# A nanobody interface on a lipocalin-like domain

A phenylalanine, set on a strand among aliphatic side chains, marks the site considered here on a lipocalin-like domain-containing protein from Bacteroidota. The binder is a nanobody of 118 residues. Every structure and binding outcome described here comes from prediction, and none from measurement.

Target sequence: MKTVFKLSLLILAISLTSCSKDRDNDTSGSQNLTGLAAFLNGEFNVTRTDYNGSLTTVIATIPLNGTGTGTQGFYNFNANAKTVSYSVQTTMQASVLGQNIDFPVNVGGNGTIQYVSDTRFTISDPNNGTTTYDVSNQSSTGLRATTRFETDTLGGTVDLLLDVYLEKK

Starting nanobody: QVQLVEYGGGSVQAGGYLRLSCVASGSTISNYFMGWYRQAPGKERELVASIYKDVIINYADSVKGRFTISRDNAKNTVYLQMNSLKPEDTAVYYCAAGRFLSRRFAYWGQGTQVTVSS

Computed backbone of the complex, before any changes:
């Protein structure tokens, strides 16, 4: 029996629903963008984050639910090249043993984009793997992109839905 | 970019004690999950202990009650006090650091050898 304290390195917080062989929405040429690719092109600011989920330690499962503080960041999409540069900085909070504890988050990198549908895209980053984003609340200038983080950390297993709100610059 | 350097390894007899230190540079460790891992020859690297904000503290079952992790943010240093050492504690001990939700792997030191003779 494994009785060792072990943080399983499980990078399945990202949905695996993007195992599609669908390659067709950019079939006509390099600059005829449609749908989500036409919208998610250029520079976007991160204006808000919401988080919902938990951190599970060996002694407790700690709820993590709220709106991030100190939120800043960007997503710079190039839909023709299918590349993205991105950064999200935000601070999550939870009560642990009666104390309000900050959990600063800083994620980002450079990756490639797959525009899976009008409501789904993925970013594949050598350092972060493949992240699936589900789109909702789309307006003429912005949208909400939701991803799931399910990963092991030094302190426990995190399982969160993270909503990232993007607005065109 | 956190650099981590481990100190305090060595050889001791079973039942002895050692204190490991992990000095960080490049960034403050106050908002990092910090931990100690070990790897014995032919074994996978395993978590020994971890700490965040002196509130979230975890130990492997095999060291619980014998080892104590602590941190001193002013010195940017994490400690592992190892008491009642056993031959099976013989390993290279690594310090590690990670951020909450980071997709990057944790930062790692180069390791320090601990050898416990029977």
């Amino acid at each position: 029996m494994k009785t060792v304290f072990k943080l399983s390195l499980l990078i399945l917080a990202i949905s695996l629903t993007s195992c599609s062989k669908d390659r067709d929405n950019d079939t006509s040429g390099s600059q005829n963008l449609t749908g989500l690719a036409a919208f998610l092109n250029g520079e976007f600011n991160v204006t808000r984050t919401d988080y919902n989920g938990s951190l599970t330690t060996v002694i407790a499962t700690i709820p993590l639910n709220g709106t991030g503080t100190g939120t800043q960041g960007f997503y710079n999409f190039n839909a023709n090249a299918k590349t993205v540069s991105y950064s999200v900085q935000t601070t999550m909070q939870a009560s642990v043993l009666g104390q309000n504890i900050d959990f600063p988050v800083n994620v980002g990198g450079n990756g490639t984009i797959q525009y899976v549908s009008d409501t789904r895209f993925t970013i594949s980053d050598p350092n972060n793997g493949t992240t699936t984003y589900d789109v909702s609340n789309q307006s003429s200038t912005g949208l909400r992109a939701t991803t799931r983080f399910e990963t092991d950390t030094l302190g426990g297993t995190v399982d969160l839905l993270l909503d990232v709100y993007l607005e065109k610059k | 970019q956190v650099q981590l350097v481990e100190y305090g390894g060595g050889s001791v007899q079973a039942g002895g004690y050692l204190r490991l230190s992990c000095v960080a540079s490049g960034s403050t460790i106050s908002n990092y999950f910090m931990g100690w891992y070990r790897q014995a020859p032919g074994k996978e690297r395993e978590l020994v202990a971890s700490i965040y904000k002196d509130v979230i503290i975890n130990y492997a079952d095999s060291v619980k009650g014998r080892f104590t992790i602590s941190r001193d943010n002013a010195k940017n240093t994490v400690y592992l006090q190892m008491n009642s050492l056993k031959p099976e504690d013989t390993a290279v001990y690594y310090c590690a650091a990670g951020r909450f939700l980071s997709r990057r792997f944790a930062y790692w030191g180069q390791g320090t050898q601990v050898t416990v003779s029977s």

Numbering runs sequentially along each chain, without an antibody scheme. The phenylalanine is target F103, and in the starting model the binder's Y52 and I56 (CDR2) and F100 (CDR3) all rest against it. Nearby, binder F33 in CDR1 lies on the target loop bearing L154 and G155. Each variant makes one swap in the current lead, the best design up to that point, and is compared with it.

## CDR3 against the target's strands

Under F100V, the interface is predicted to become weaker. The binder's phenylalanine reaches target F103 and V158, whereas valine keeps only F103, and binder L101 also loses V158. New backbone hydrogen bonds to target T153 and G155 apparently cannot make up for a side chain too short to span the hydrophobic surface.

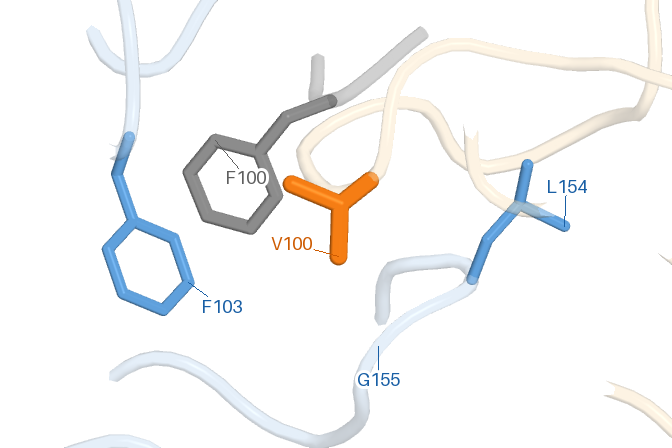
F100V near target F103, L154 and G155, with the old binder laid onto the new pose, the old side chain gray, the new one orange and target residues blue. These views use one predicted model apiece and draw its polar contacts as dashes; some don't hold up in repeat predictions, and the text doesn't count them.

Carrying F100L, the binder is expected to bind better than the starting design, and this variant becomes the current lead. Leucine retains target F103 and V158. Elsewhere, binder I56 gains target V96 and binder R104 gains target N127, while binder L101 loses V158. With the same partners at position 100, the contacts do not settle the cause, though an aliphatic chain may fit more easily than a rigid ring.

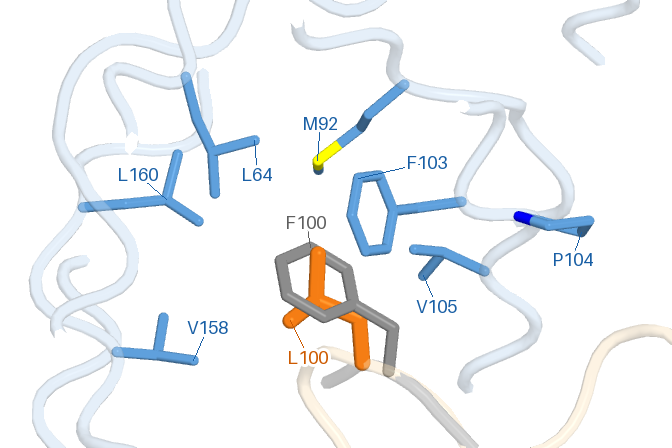
F100L among target M92, F103, V105 and V158.

Under R99Y, modelled binding is far worse. The binder's arginine lies against target P104, and tyrosine keeps that contact while adding target N106. The contacts do not explain the decline; arginine's charge or flexibility may matter.

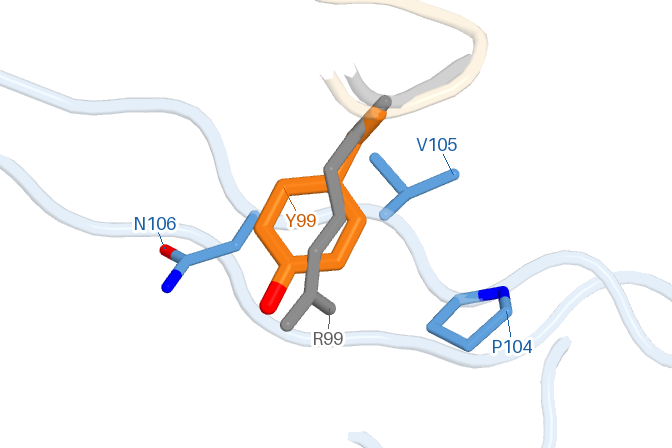
R99Y beside target P104, V105 and N106.

## The target's L154 loop and neighboring strands

With S50R in CDR2, the predicted interface becomes much weaker. The binder's serine only grazes target L154 and G155. Arginine forms a hydrogen bond to the L154 backbone, but the nanobody adopts a different pose, suggesting that the original arrangement has no room for so long a side chain.

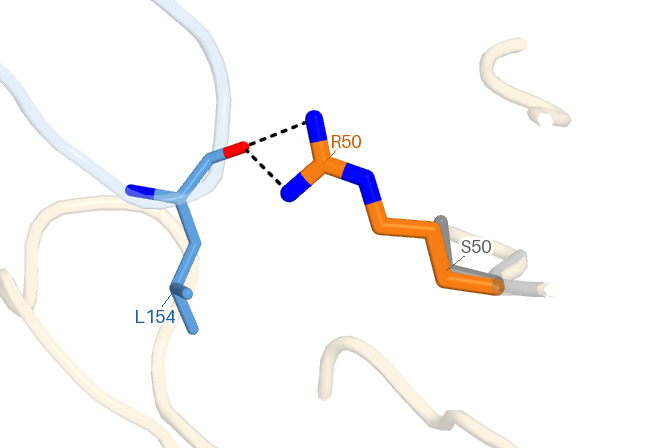
S50R and target L154, with the old binder laid onto the new pose.

Carrying R103L in CDR3, the binder is predicted to bind worse than the current lead. Its arginine donates hydrogen bonds to the backbone of target N128 and R148 and lies against F149. Leucine merely touches N128, and binder R104 loses target N127. This part of the site appears to reward a long side chain with a polar tip.

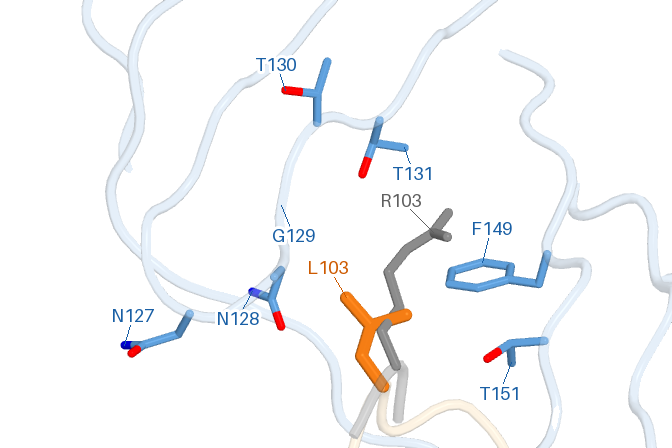
R103L near target N127, N128, T131 and F149.

Under Y52F, computed binding is worse. Either ring lies against target I101 and F103, but only tyrosine can donate a hydrogen bond to the backbone of target D102. Binder R103 gains some packing against target N128, yet the missing hydroxyl probably counts for more.

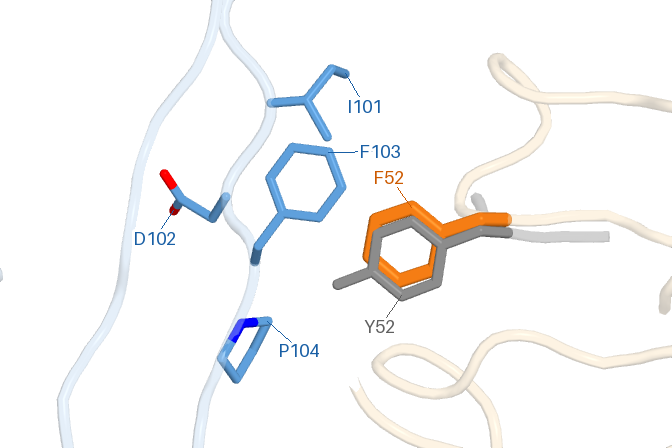
Y52F alongside target I101, D102, F103 and P104.

With L101S in CDR3, the interface is expected to become far weaker. In the current lead, this leucine nestles among target M92, V105, F149 and L160. With serine, the complex cannot be placed with confidence, so no new contacts can be described. A small polar residue presumably leaves the binder without a central hydrophobic anchor.

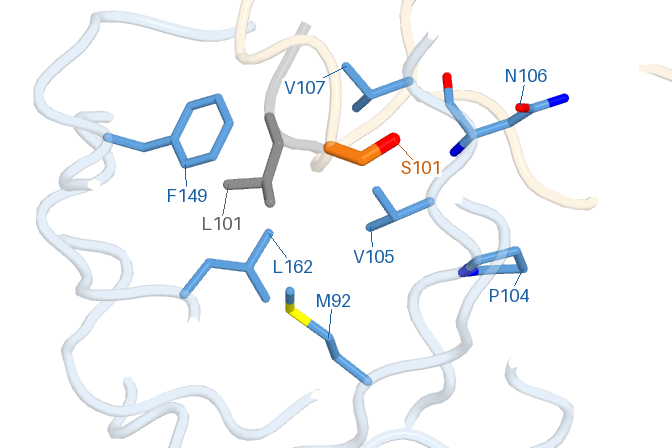
L101S near target M92, V105, V107 and F149, with the variant laid onto the earlier design's pose.

Carrying S50F, the binder is predicted to bind far worse than the current lead. Phenylalanine replaces serine's light touch on the loop with packing against target G155, and binder L101 regains target V158. These gains do not account for the result, but since arginine also fares badly here, crowding is a plausible cause.

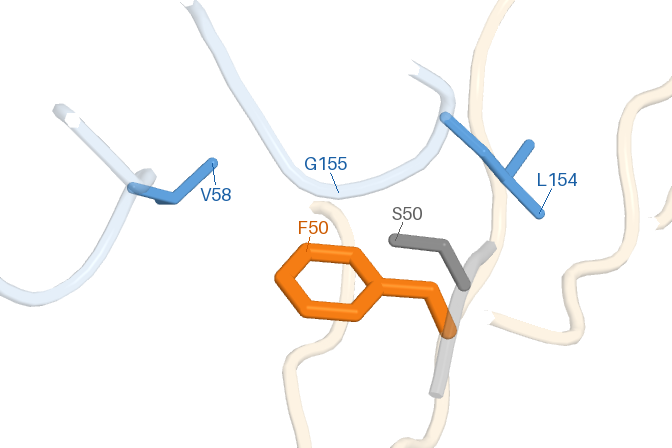
S50F beside target V58, L154 and G155.

Under G98K in CDR3, modelled binding is better, and the variant becomes the current lead, retaining L100. Glycine scarcely reaches target L154, whereas lysine lies along it and forms a hydrogen bond to the backbone of target D152. Binder F33, I56 and L100 gain target T153, T57 and V105 respectively, although I56 loses V96. Lysine seems to suit the loop by offering a hydrocarbon stem to the leucine and a charged tip to the backbone.

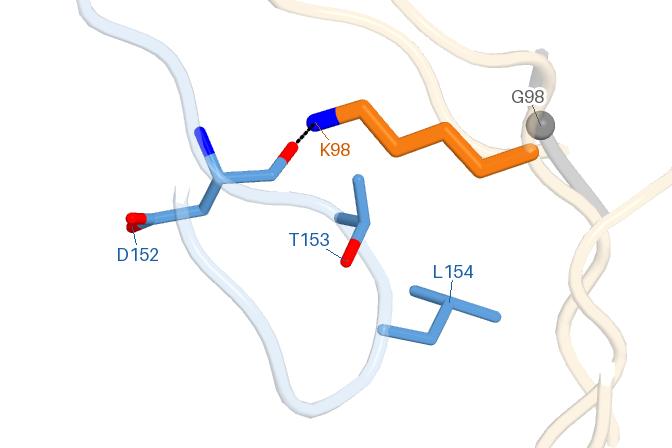
G98K against target D152, T153 and L154.

## CDR2 and the flank of CDR3

With I56F, the computed interface becomes weaker. The binder's isoleucine touches target T57, I62 and F103, and phenylalanine extends this to L55 and V96. However, binder V55 loses target L97 and binder L100 loses target V105. The larger ring may win its local contacts at the expense of the overall fit.

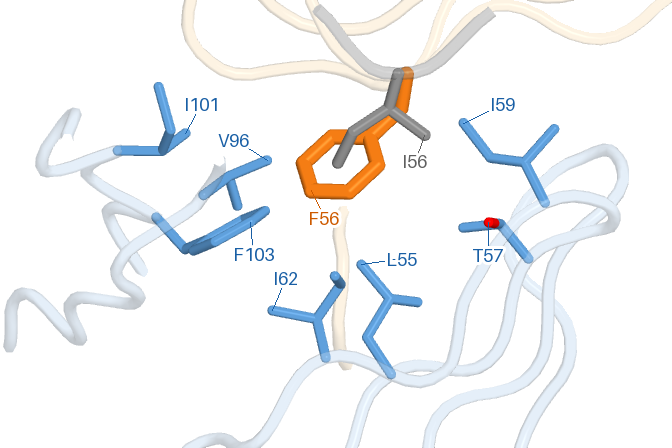
I56F among target L55, T57, I62, V96 and F103.

Carrying S102P, the binder is expected to bind worse than the current lead. Serine brushes target T151 and D152, while proline brushes N128 instead. Binder V55, L100 and L101 lose target L97, V105 and M92 respectively. Proline restricts the backbone and may thereby displace the hydrophobic residues just before it in CDR3.

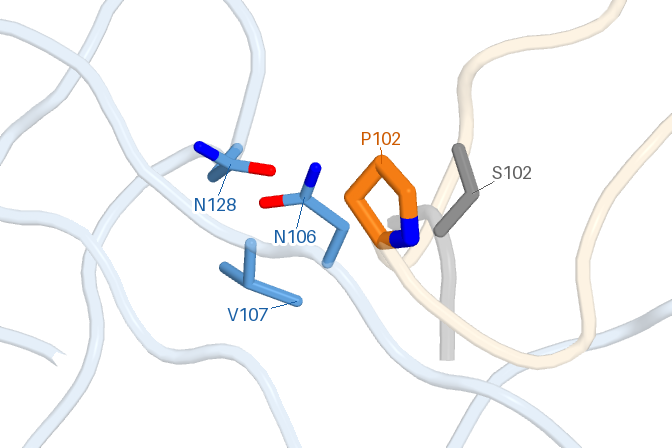
S102P near target N106, V107 and N128.

Under F105L, predicted binding is essentially unaffected. Neither side chain makes a lasting contact with the target from this CDR3 position, which probably explains the tolerance. The lead keeps phenylalanine.

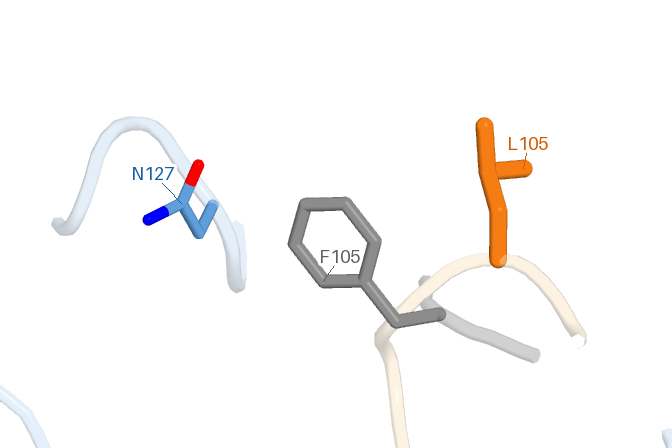
F105L with target N127.

With Y52F, now made in the lead that contains K98, the interface is again predicted to become weaker. The ring still meets target I101 and F103, the hydrogen bond to the D102 backbone again disappears, and binder L100 loses target V105. The same result in both backgrounds supports a role for the hydroxyl.

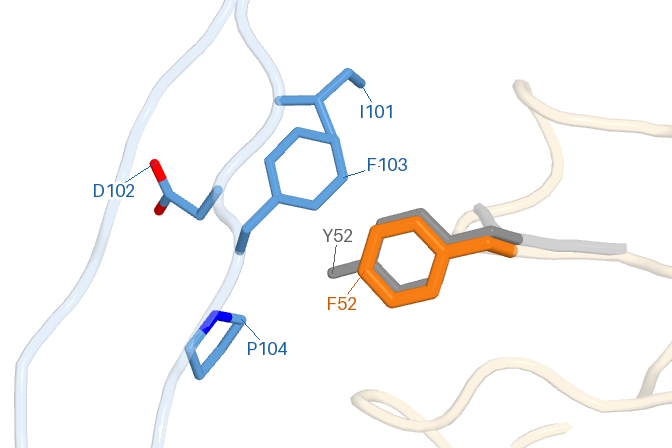
Y52F with target I101, D102, F103 and P104.

Carrying R104K, the binder is modelled as binding much like the current lead. Its arginine only skims target N127 and N128, and lysine skims N128 alone. Binder V55 loses target L97 without evident cost. The swap preserves the charge at a seemingly peripheral position and is not retained.

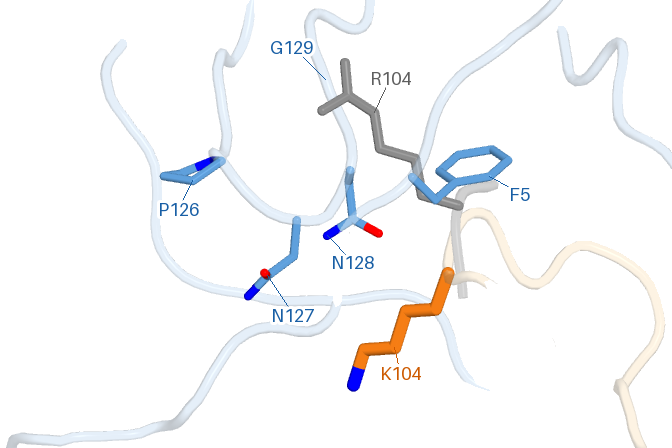
R104K near target P126, N127, N128 and G129.

Under R104S, computed binding is likewise about the same. Serine makes the same glancing contact with target N127 and N128 as arginine, so neither length nor charge appears necessary here. Arginine remains in the lead.

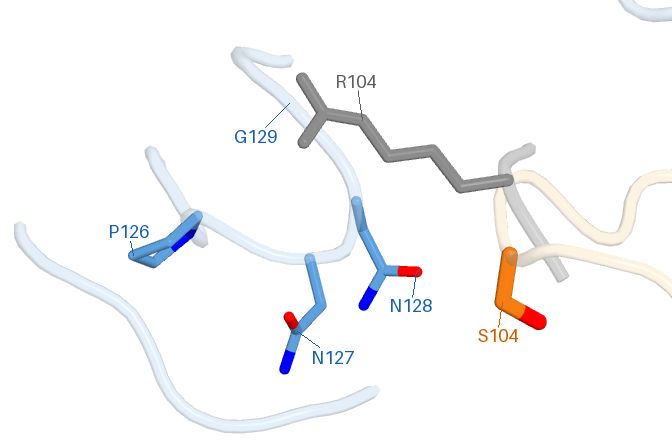
R104S near target P126, N127, N128 and G129.

With F105Y, the interface is expected to become neither stronger nor weaker. Tyrosine, like phenylalanine, finds no stable partner on the target, and binder V55 slips off target L97. The added hydroxyl seems to have nothing to offer, and the lead is unchanged.

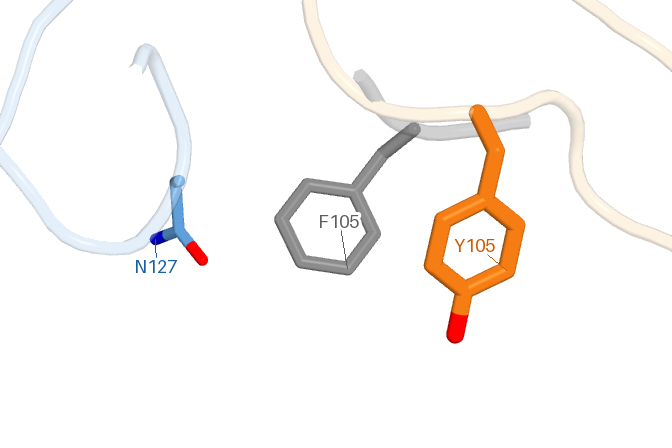
F105Y with target N127.

## The hydrophobic patch around target F103

Carrying L100M, the binder is predicted to bind better than the current lead and takes its place. By this stage leucine contacts target L55, F103, V105 and V158; methionine exchanges L55 for M92 and keeps the rest. Binder K98 now also presses against target D152, while binder K53 and V55 lose target I101 and L97 respectively. Taken with valine, phenylalanine and leucine, the result suggests that this position needs reach combined with flexibility.

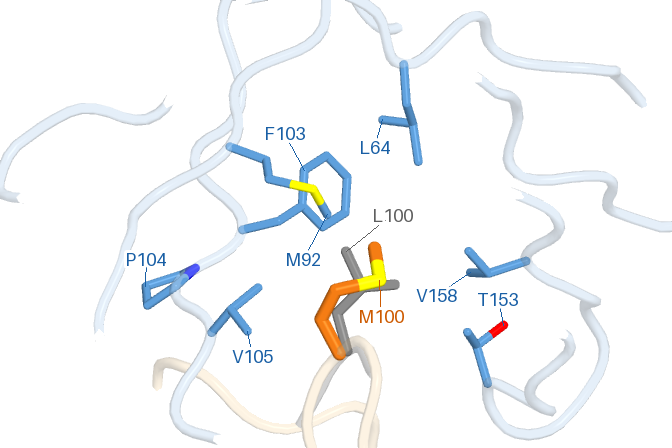
L100M among target M92, F103, V105 and V158.

Under V55I in CDR2, modelled binding is about the same. The binder's valine rests on target V96 and I101, and isoleucine adds L97 and Q99. The wider contact brings no clear benefit, perhaps because it lies at the rim of the site, and valine stays.

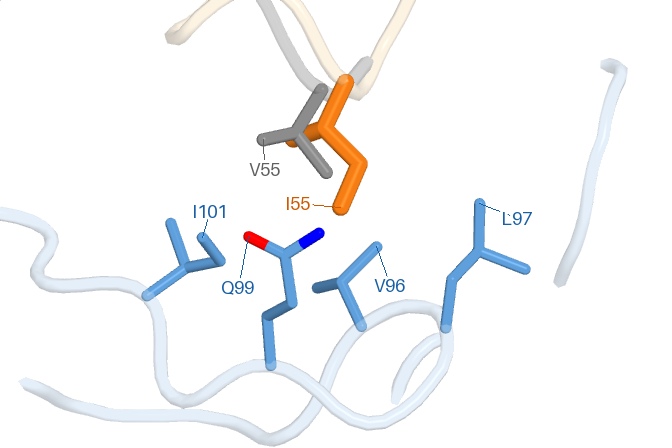
V55I beside target V96, L97, Q99 and I101.

## What the target asks of a binder

The best design overall carries G98K and F100M, the latter reached by way of leucine. Its interface is modelled with confidence, and it is predicted to bind far better than the starting nanobody.

Final nanobody: QVQLVEYGGGSVQAGGYLRLSCVASGSTISNYFMGWYRQAPGKERELVASIYKDVIINYADSVKGRFTISRDNAKNTVYLQMNSLKPEDTAVYYCAAKRMLSRRFAYWGQGTQVTVSS

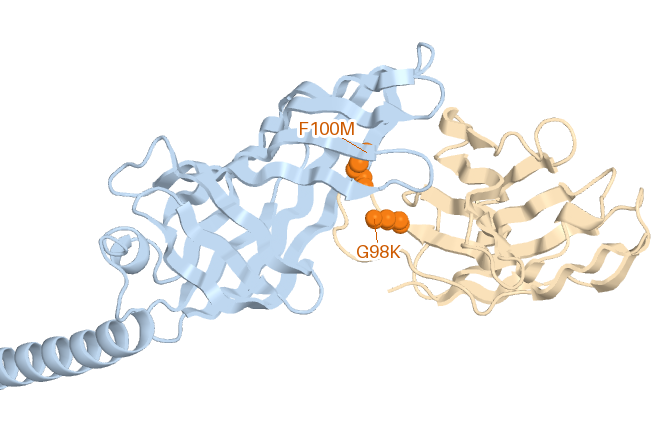
The whole final complex, with the target pale blue, the binder pale orange and the side chains that differ from the start shown as orange spheres.

The predictions favor a hydrophobic center supplied by CDR3. Binder position 100 does best with a long, flexible, nonpolar side chain, with methionine covering target M92, F103, V105 and V158. Beside it, binder L101 engages target M92, V105, F149, V158 and L160.

Around that center, they favor side chains that both pack and donate hydrogen bonds to the target's backbone: binder Y52 to D102, K98 to D152 and R103 to R148, the last also bonding to target T131. Binder position 50 is best left small, and in the final model its serine bonds to the backbone of target L154. Arginine is preferred to tyrosine at binder position 99, for reasons that remain unclear.

The changes to avoid, on these predictions, are bulk at binder position 50, a phenylalanine at 56, a short side chain at 100, a small polar one at 101, proline at 102, and loss of the hydrogen bond donors at 52 and 103. Binder positions 55, 104 and 105 tolerate the swaps tried but gain nothing from them. Added contacts alone are a poor guide, since several variants touch more of this target with no improvement in predicted binding.